Side-chain changes in a nanobody against a fungal N-terminal domain-containing protein

The target is a fungal N-terminal domain-containing protein from leotiomyceta: MQQTPNVDDANEAQAIADAFRDFVRVHQVLLNILIGKAGLFQTVPFIGAPIAAVLRQVENIVDTIAFGLIDRVQSQATELTNQAQSLSMTLKTTIDSYDGMNMRKRAISFKS

The starting nanobody, numbered sequentially like the target: EVQLVESGGGLVQAGGSLRLSCVASGISVSTATLAWYRQPPGNERDWVATIRGSKTYYADSVKGRFTVSRDNAKNTLYLQMNSLEPEDTATYYCWDWKNVIWGQGTLVTVSS

Structure prediction before any mutation:
Amino acid sequence: MQQTPNVDDANEAQAIADAFRDFVRVHQVLLNILIGKAGLFQTVPFIGAPIAAVLRQVENIVDTIAFGLIDRVQSQATELTNQAQSLSMTLKTTIDSYDGMNMRKRAISFKS
Amino acid sequence: EVQLVESGGGLVQAGGSLRLSCVASGISVSTATLAWYRQPPGNERDWVATIRGSKTYYADSVKGRFTVSRDNAKNTLYLQMNSLEPEDTATYYCWDWKNVIWGQGTLVTVSS
């Protein structure tokens, strides 16, 4: 007989939520470092697009994990959602920092 | 450009019902991961509900009373709120997970 695995035990549910919170915080530290380093990479052509592409893959993986956890750990759904949203906001900021590296300077000479 | 515009807020008596709308442009509600959040006066934003693919997710405080849905032809996300209580008083926001963008919000006041 096949059973769908949901996490009903309060201690297990709390442990999963705590682990996801730690996962989010560790990755936010890394992402904040990458945000701070984006200016250094402005002098290296073509580096921003590969970094942004990897970060988009990370974003997809994180979303899949987060909604899988929310589905299985209902007693922690609000906490898991809040942590997932917090990481998504940091990821978006980081991705935008590296997508913006290819923006050209706005120069008056473009109008002549 | 992605834009979300909420409407349908207002004053309602406790026990009443209200349907909020979030009209989207720049994305398709049929494929987006969209959510409702609310910000009670003087408090932080709280997660209310998410729709992702064919799945819906709800905070414990609203399960059984609120229903999230979408109308793909109108590119609109809905929140049907039933059995409203004074603690549901808040500004309600539509959120797009992928683009990390909020609507402007619509105020719901539930009087006792």
């Amino acid at each position: 007989m096949q059973q769908t695995p949901n996490v009903d035990d309060a201690n297990e549910a709390q442990a999963i939520a705590d682990a996801f919170r730690d996962f989010v915080r560790v990755h936010q530290v890394l992402l904040n470092i990458l945000i701070g380093k984006a200016g250094l990479f402005q002098t290296v052509p073509f580096i921003g697009a590969p970094i942004a592409a990897v970060l988009r893959q990370v974003e997809n993986i994180v979303d899949t994990i987060a909604f899988g956890l929310i589905d299985r750990v209902q007693s922690q759904a609000t906490e898991l959602t809040n942590q997932a949203q917090s990481l998504s906001m940091t990821l978006k900021t980081t991705i935008d920092s590296y997508d913006g590296m290819n923006m050209r300077k706005r120069a008056i000479s473009f109008k002549s | 450009e992605v834009q979300l515009v909420e409407s349908g807020g207002g004053l309602v008596q406790a026990g009443g019902s209200l349907r909020l709308s979030c009209v989207a442009s720049g994305i398709s509600v049929s494929t987006a991961t969209l959510a409702w959040y609310r910000q009670p006066p003087g408090n932080e934003r709280d997660w209310v509900a998410t729709i992702r693919g064919s799945k819906t997710y709800y905070a414990d405080s609203v399960k059984g009373r609120f229903t999230v849905s979408r109308d793909n032809a109108k590119n609109t996300l809905y929140l049907q709120m039933n059995s409203l209580e004074p603690e549901d008083t808040a500004t309600y926001y539509c959120w797009d997970w992928k683009n990390v963008i909020w609507g402007q919000g619509t105020l719901v006041t539930v009087s006792s």

All structures and outcomes here are predictions, and none rests on a binding measurement.

The first mutant carries K55H and Y57E in CDR2. In the starting design, our initial template, K55 forms a salt bridge with target D71, and Y57 rests against target F67, I70 and D71. The mutant is expected to be a much weaker binder. It has no reliable modelled pose. Losing a positive charge and an aromatic ring while adding an acid near D71 could all contribute.

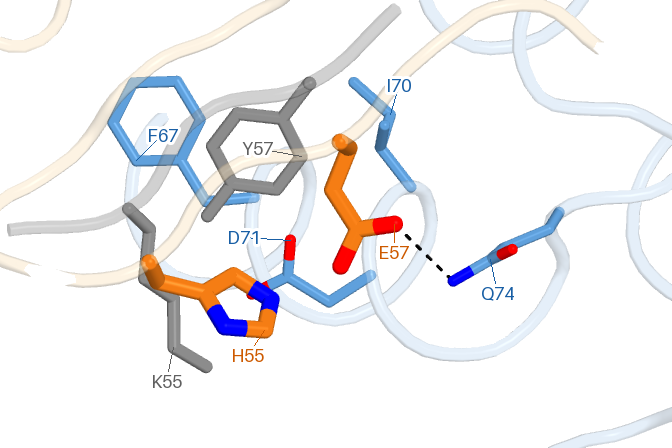
Y57E and K55H near target F67, I70, D71 and Q74, with old side chains gray, new ones orange and target residues blue. Here and below, any dashes link polar atoms that lie close in one sampled model; a bond that most other predictions lack is treated as absent in the text.

Next come R52N in CDR2 and K98S in CDR3. R52 lies against target F67, while K98 brushes target E59, N60 and K92. We expect a weaker binder. N52 only grazes F67, and S98 keeps just a faint contact with E59, so the shorter side chains may lack the reach.

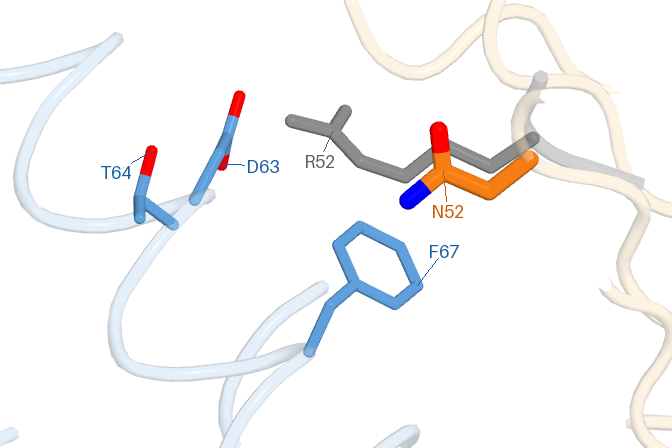
R52N beside target D63, T64 and F67.

W95I and N99V alter CDR3, where W95 contacts target Q85 and M89, and N99 skims target K92. Expected binding is about unchanged. I95 grazes Q85, V99 has no lasting contact, and binder V100 loses K92. The tolerance suggests that these contacts contribute little.

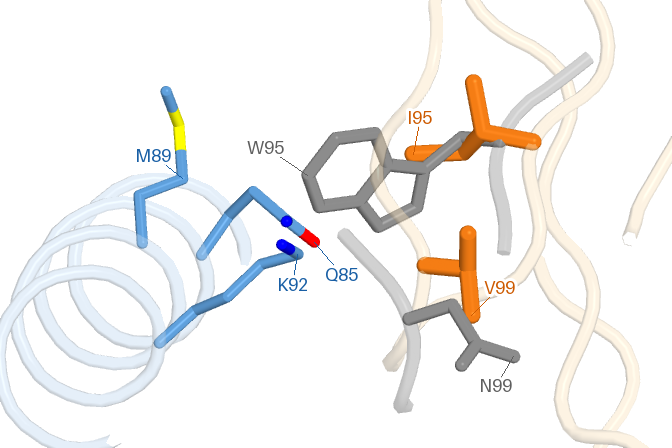
W95I and N99V with target Q85, M89 and K92.

G53R replaces a CDR2 glycine that has no consistent target contact. The mutant is expected to bind about as well as the template. The arginine finds no partner either, probably because this position lies outside the interface.

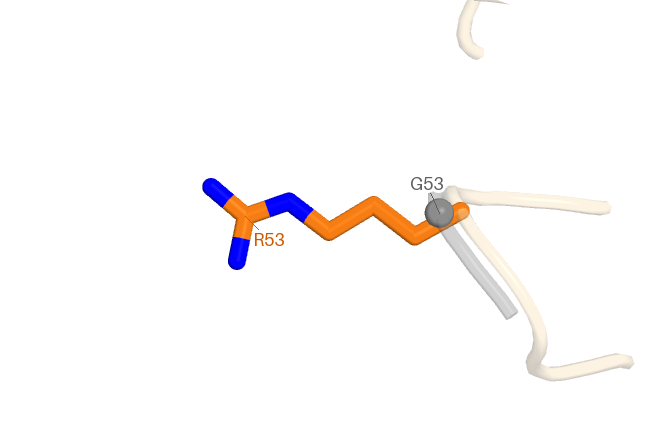
G53R, with no target residue close enough to draw.

K55Y and N99Q replace the lysine paired with target D71 and the asparagine at the edge of target K92. A weaker binder is expected. Q99 keeps the light contact, but Y55 makes no stable one. The missing salt bridge is the likelier cause, though the replacements are not separated.

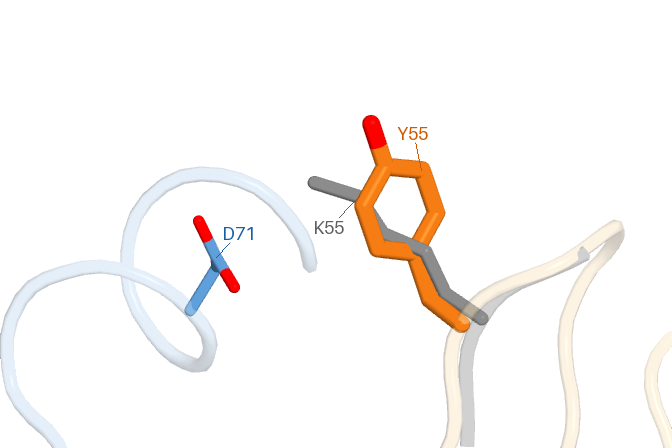
K55Y near target D71.

Y57R exchanges the ring lying on target F67, I70 and D71 for a positive side chain. This mutant is expected to be a weaker binder. R57 forms a salt bridge with D71 but leaves F67 and I70. The new charge pair apparently cannot repay the loss of hydrophobic contact.

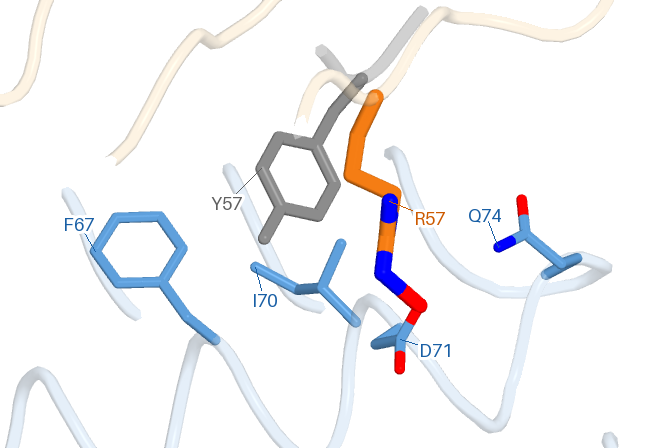
Y57R with target F67, I70, D71 and Q74.

T33Q in CDR1 and T50V in CDR2 change threonines that both sit against target F67. Predicted binding stays much the same. V50, shaped like threonine, keeps its contact, while Q33 grazes target D63 and F67. Binder R52 gains a hydrogen bond to T64, W97 a backbone hydrogen bond to S88, and K98 a salt bridge with D63. These additions may merely offset the looser fit at 33.

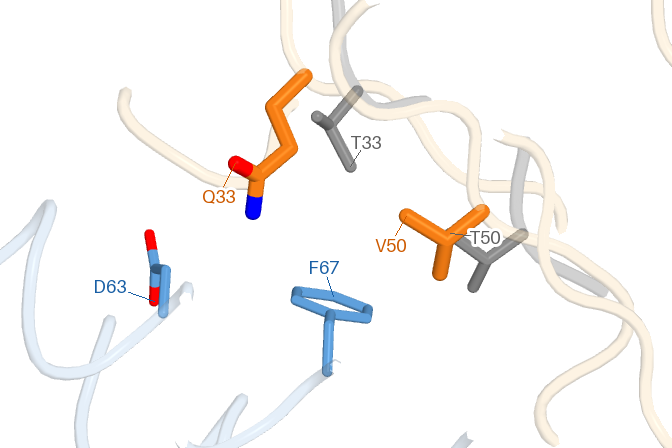
T33Q and T50V beside target D63 and F67.

K55L changes only the lysine that pairs with target D71. The expectation is a weaker binder. Leucine offers a hydrocarbon chain without a charge and scarcely reaches D71, which suggests that the salt bridge itself matters.

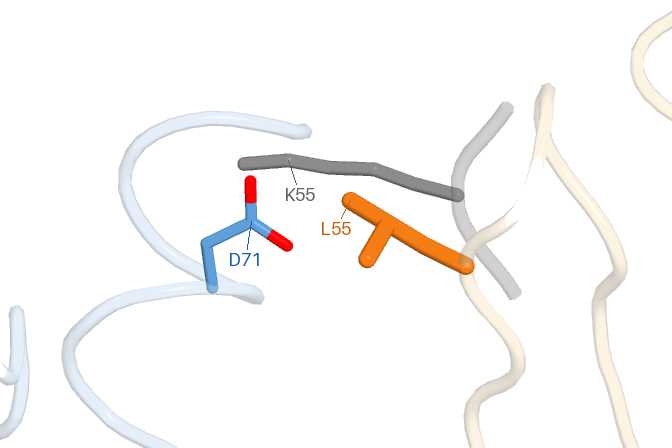
K55L near target D71.

T50Y comes together with W97E in CDR3. T50 touches target F67, and W97 spans target F67, A84 and Q85. The pair is expected to make a far weaker binder. No dependable pose emerges. Tyrosine may crowd F67, and glutamate would put a charge where a broad ring covered the surface; either could be responsible.

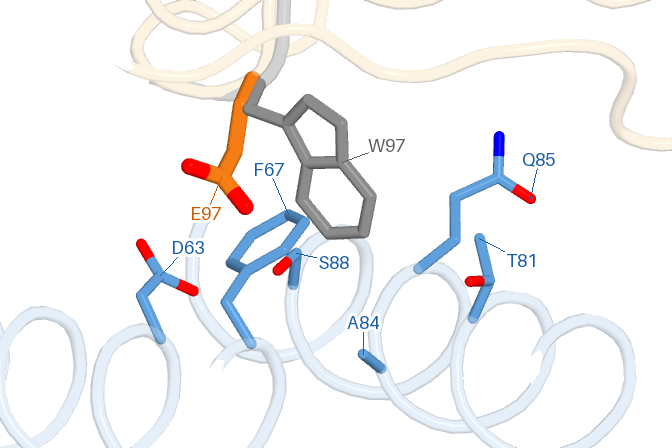
W97E, laid onto the template's pose, with target D63, F67, T81, A84, Q85 and S88.

A59H in CDR2 accompanies V100W in CDR3. A59 grazes target T78, and V100 rests on target M89 and K92. Here we expect a weaker binder. Yet H59 presses against T78 and hydrogen bonds to it, while W100 contacts Q85, S88 and M89, giving up K92. The contacts do not readily explain the decline.

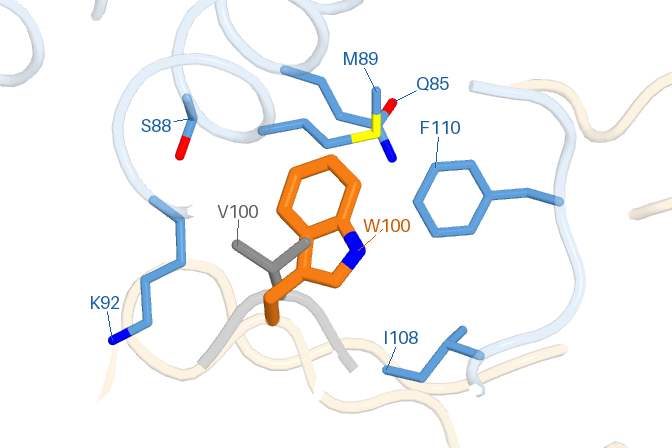
V100W with target Q85, S88, M89, K92, I108 and F110.

Y57F is paired with N99Q. Y57 covers target F67, I70 and D71, and N99 lightly touches target K92. The mutant is expected to be a stronger binder and becomes the template, with both replacements. Each new residue keeps the old contacts. Dropping the hydroxyl may suit the hydrophobic patch, but neither replacement is tested alone.

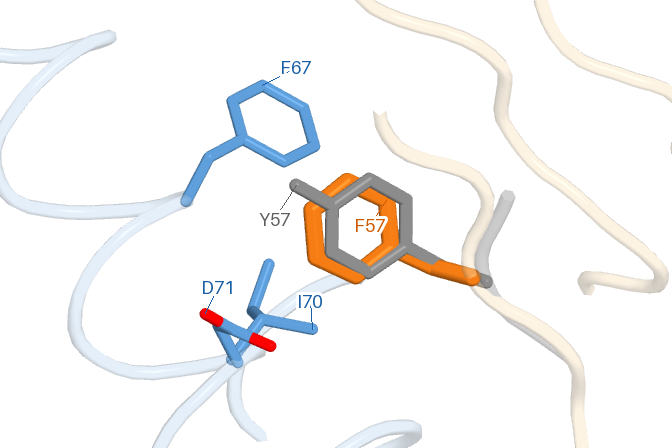
Y57F against target F67, I70 and D71.

R52N now appears by itself. In this template, R52 lies along target D63 and F67. The result is expected to be a weaker binder. N52 retains F67 but loses D63, consistent with a short side chain covering too little of the helix.

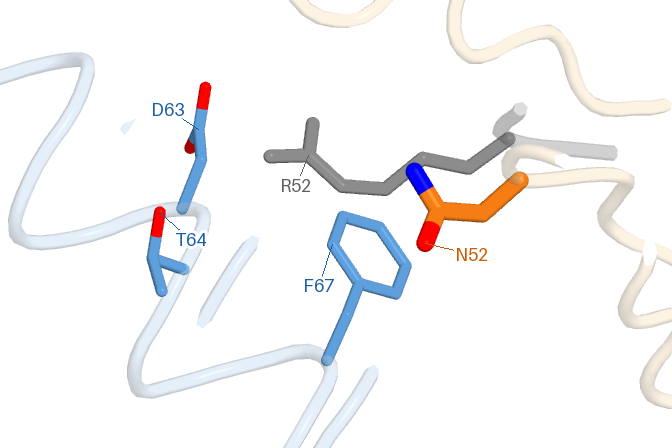
R52N near target D63, T64 and F67.

R52W and K98R replace the arginine on target D63 and F67 and a lysine that now hydrogen bonds to target N60. A stronger binder is expected, and both enter the template. W52 lies against F67. R98 keeps the N60 bond and adds salt bridges with target E59 and D63. Arginine's broad charged tip plausibly suits this acidic patch, although the tryptophan may share the credit.

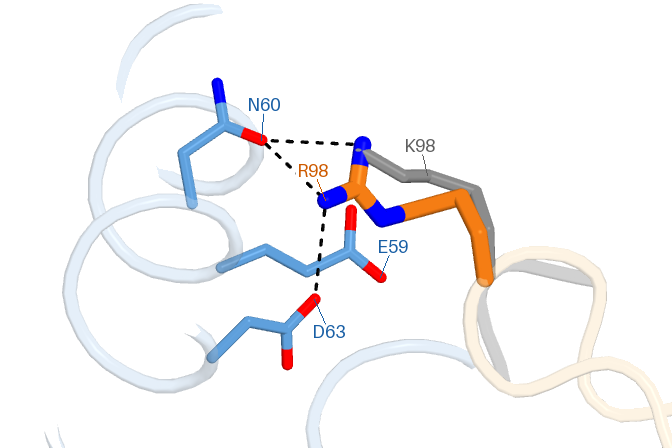
K98R with target E59, N60 and D63.

W52Y and R98V change the ring on target F67 and the arginine bonded to target E59, N60 and D63. This combination is expected to be a weaker binder. Y52 still contacts F67, but V98 only brushes E59 and D63. The lost polar bonds are a likely cause, and the smaller ring may also count.

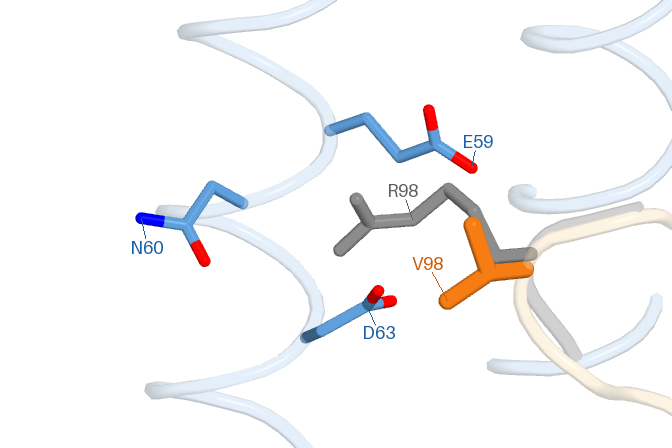
R98V beside target E59, N60 and D63.

W52V alone replaces the tryptophan resting on target F67. We expect a much weaker binder. Valine still touches F67, so a hydrophobic contact is apparently not enough; its area probably matters.

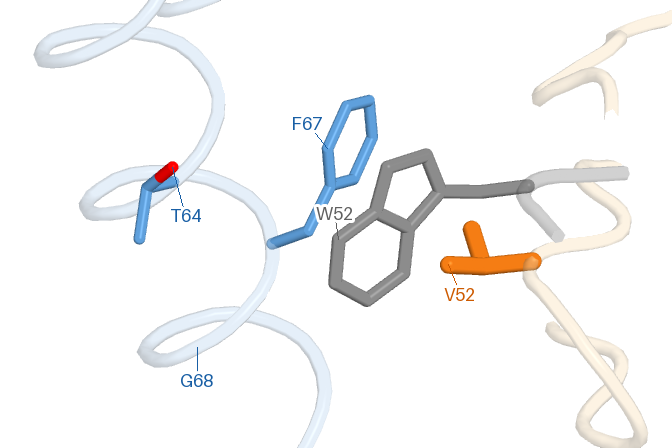
W52V with target T64, F67 and G68.

W97M and R98I alter neighbors in CDR3. W97 now stretches across target F67, T81, A84, Q85 and S88, while R98 engages target E59, N60 and D63. The mutant is expected to be a far weaker binder. The prediction settles on no trustworthy pose. Methionine lacks the flat ring and isoleucine the charge, but their effects cannot be told apart.

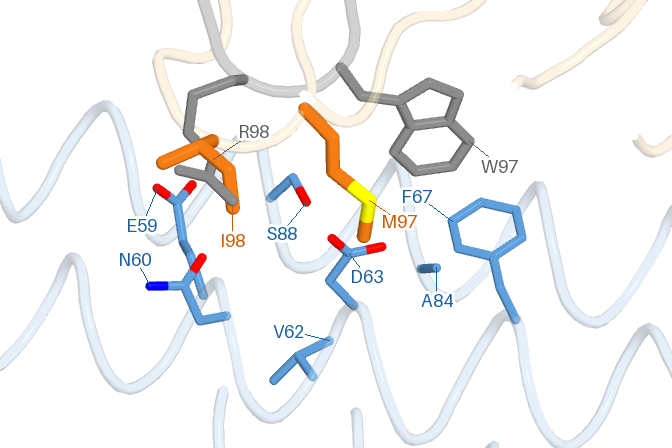
W97M and R98I with target E59, N60, V62, D63, F67, A84 and S88.

W52Q puts a flexible, polar side chain in place of the ring on target F67. A much weaker binder is expected. Q52 still reaches F67. Taken with asparagine and valine, this suggests that the position benefits from a large side chain with a flat face, which tryptophan and arginine both offer.

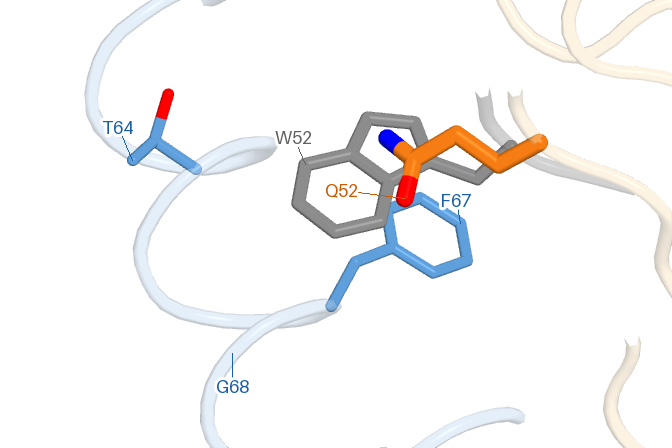
W52Q near target T64, F67 and G68.

W95L replaces a CDR3 tryptophan that, in this template, contacts target Q85. The mutant is expected to be a stronger binder and becomes the template. L95 keeps Q85. Binder W52 gains target T64, and binder D60 and the Y58 backbone hydrogen bond to target Q74. Meanwhile, binder Y37 loses Q85, and K55 sits less closely against D71 but keeps its salt bridge. The smaller residue may let the nanobody settle differently. Isoleucine gave no such gain, but it came with N99V on another template.

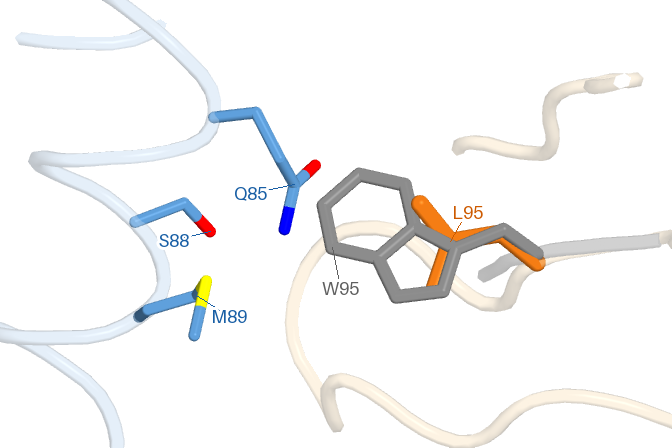
W95L with target Q85, S88 and M89.

The best design carries R52W, Y57F, W95L, K98R and N99Q. It has a confidently modelled interface and is expected to be a much stronger binder than the start.

Its sequence is: EVQLVESGGGLVQAGGSLRLSCVASGISVSTATLAWYRQPPGNERDWVATIWGSKTFYADSVKGRFTVSRDNAKNTLYLQMNSLEPEDTATYYCLDWRQVIWGQGTLVTVSS

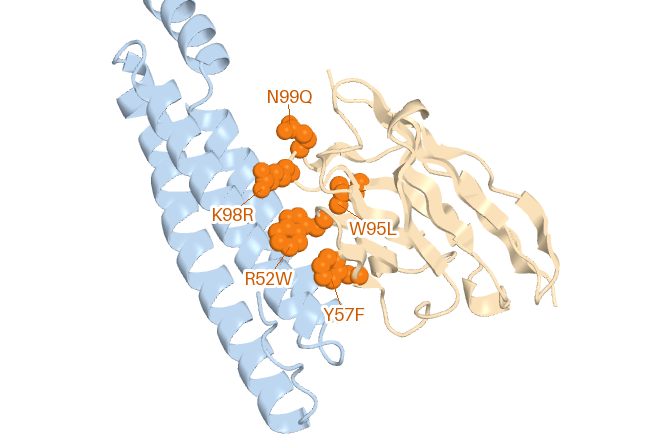
The final complex, with the target pale blue, the binder pale orange and side chains that differ from the start as orange spheres.

The predictions favor a binder that surrounds target F67 with broad side chains: tryptophan at 52, phenylalanine at 57, which also covers target I70, and tryptophan at 97, which extends toward target A84 and S88. Small threonines at 33 and 50 complete the enclosure. On either side, the favored designs answer acids with positive charges, using K55 for target D71 and R98 for target E59 and D63. Leucine is preferred to tryptophan at 95, beside target Q85. Binder W47 on target A77, T78 and T81, and V100 on target M89 and K92, extend the interface, though neither is tested alone.

The predictions disfavor small or polar uncharged residues at 52, charged residues at 57, and loss of the positive charge at 55. Replacing W97 or placing a neutral residue at 98 also looks costly, although that evidence comes only from paired replacements.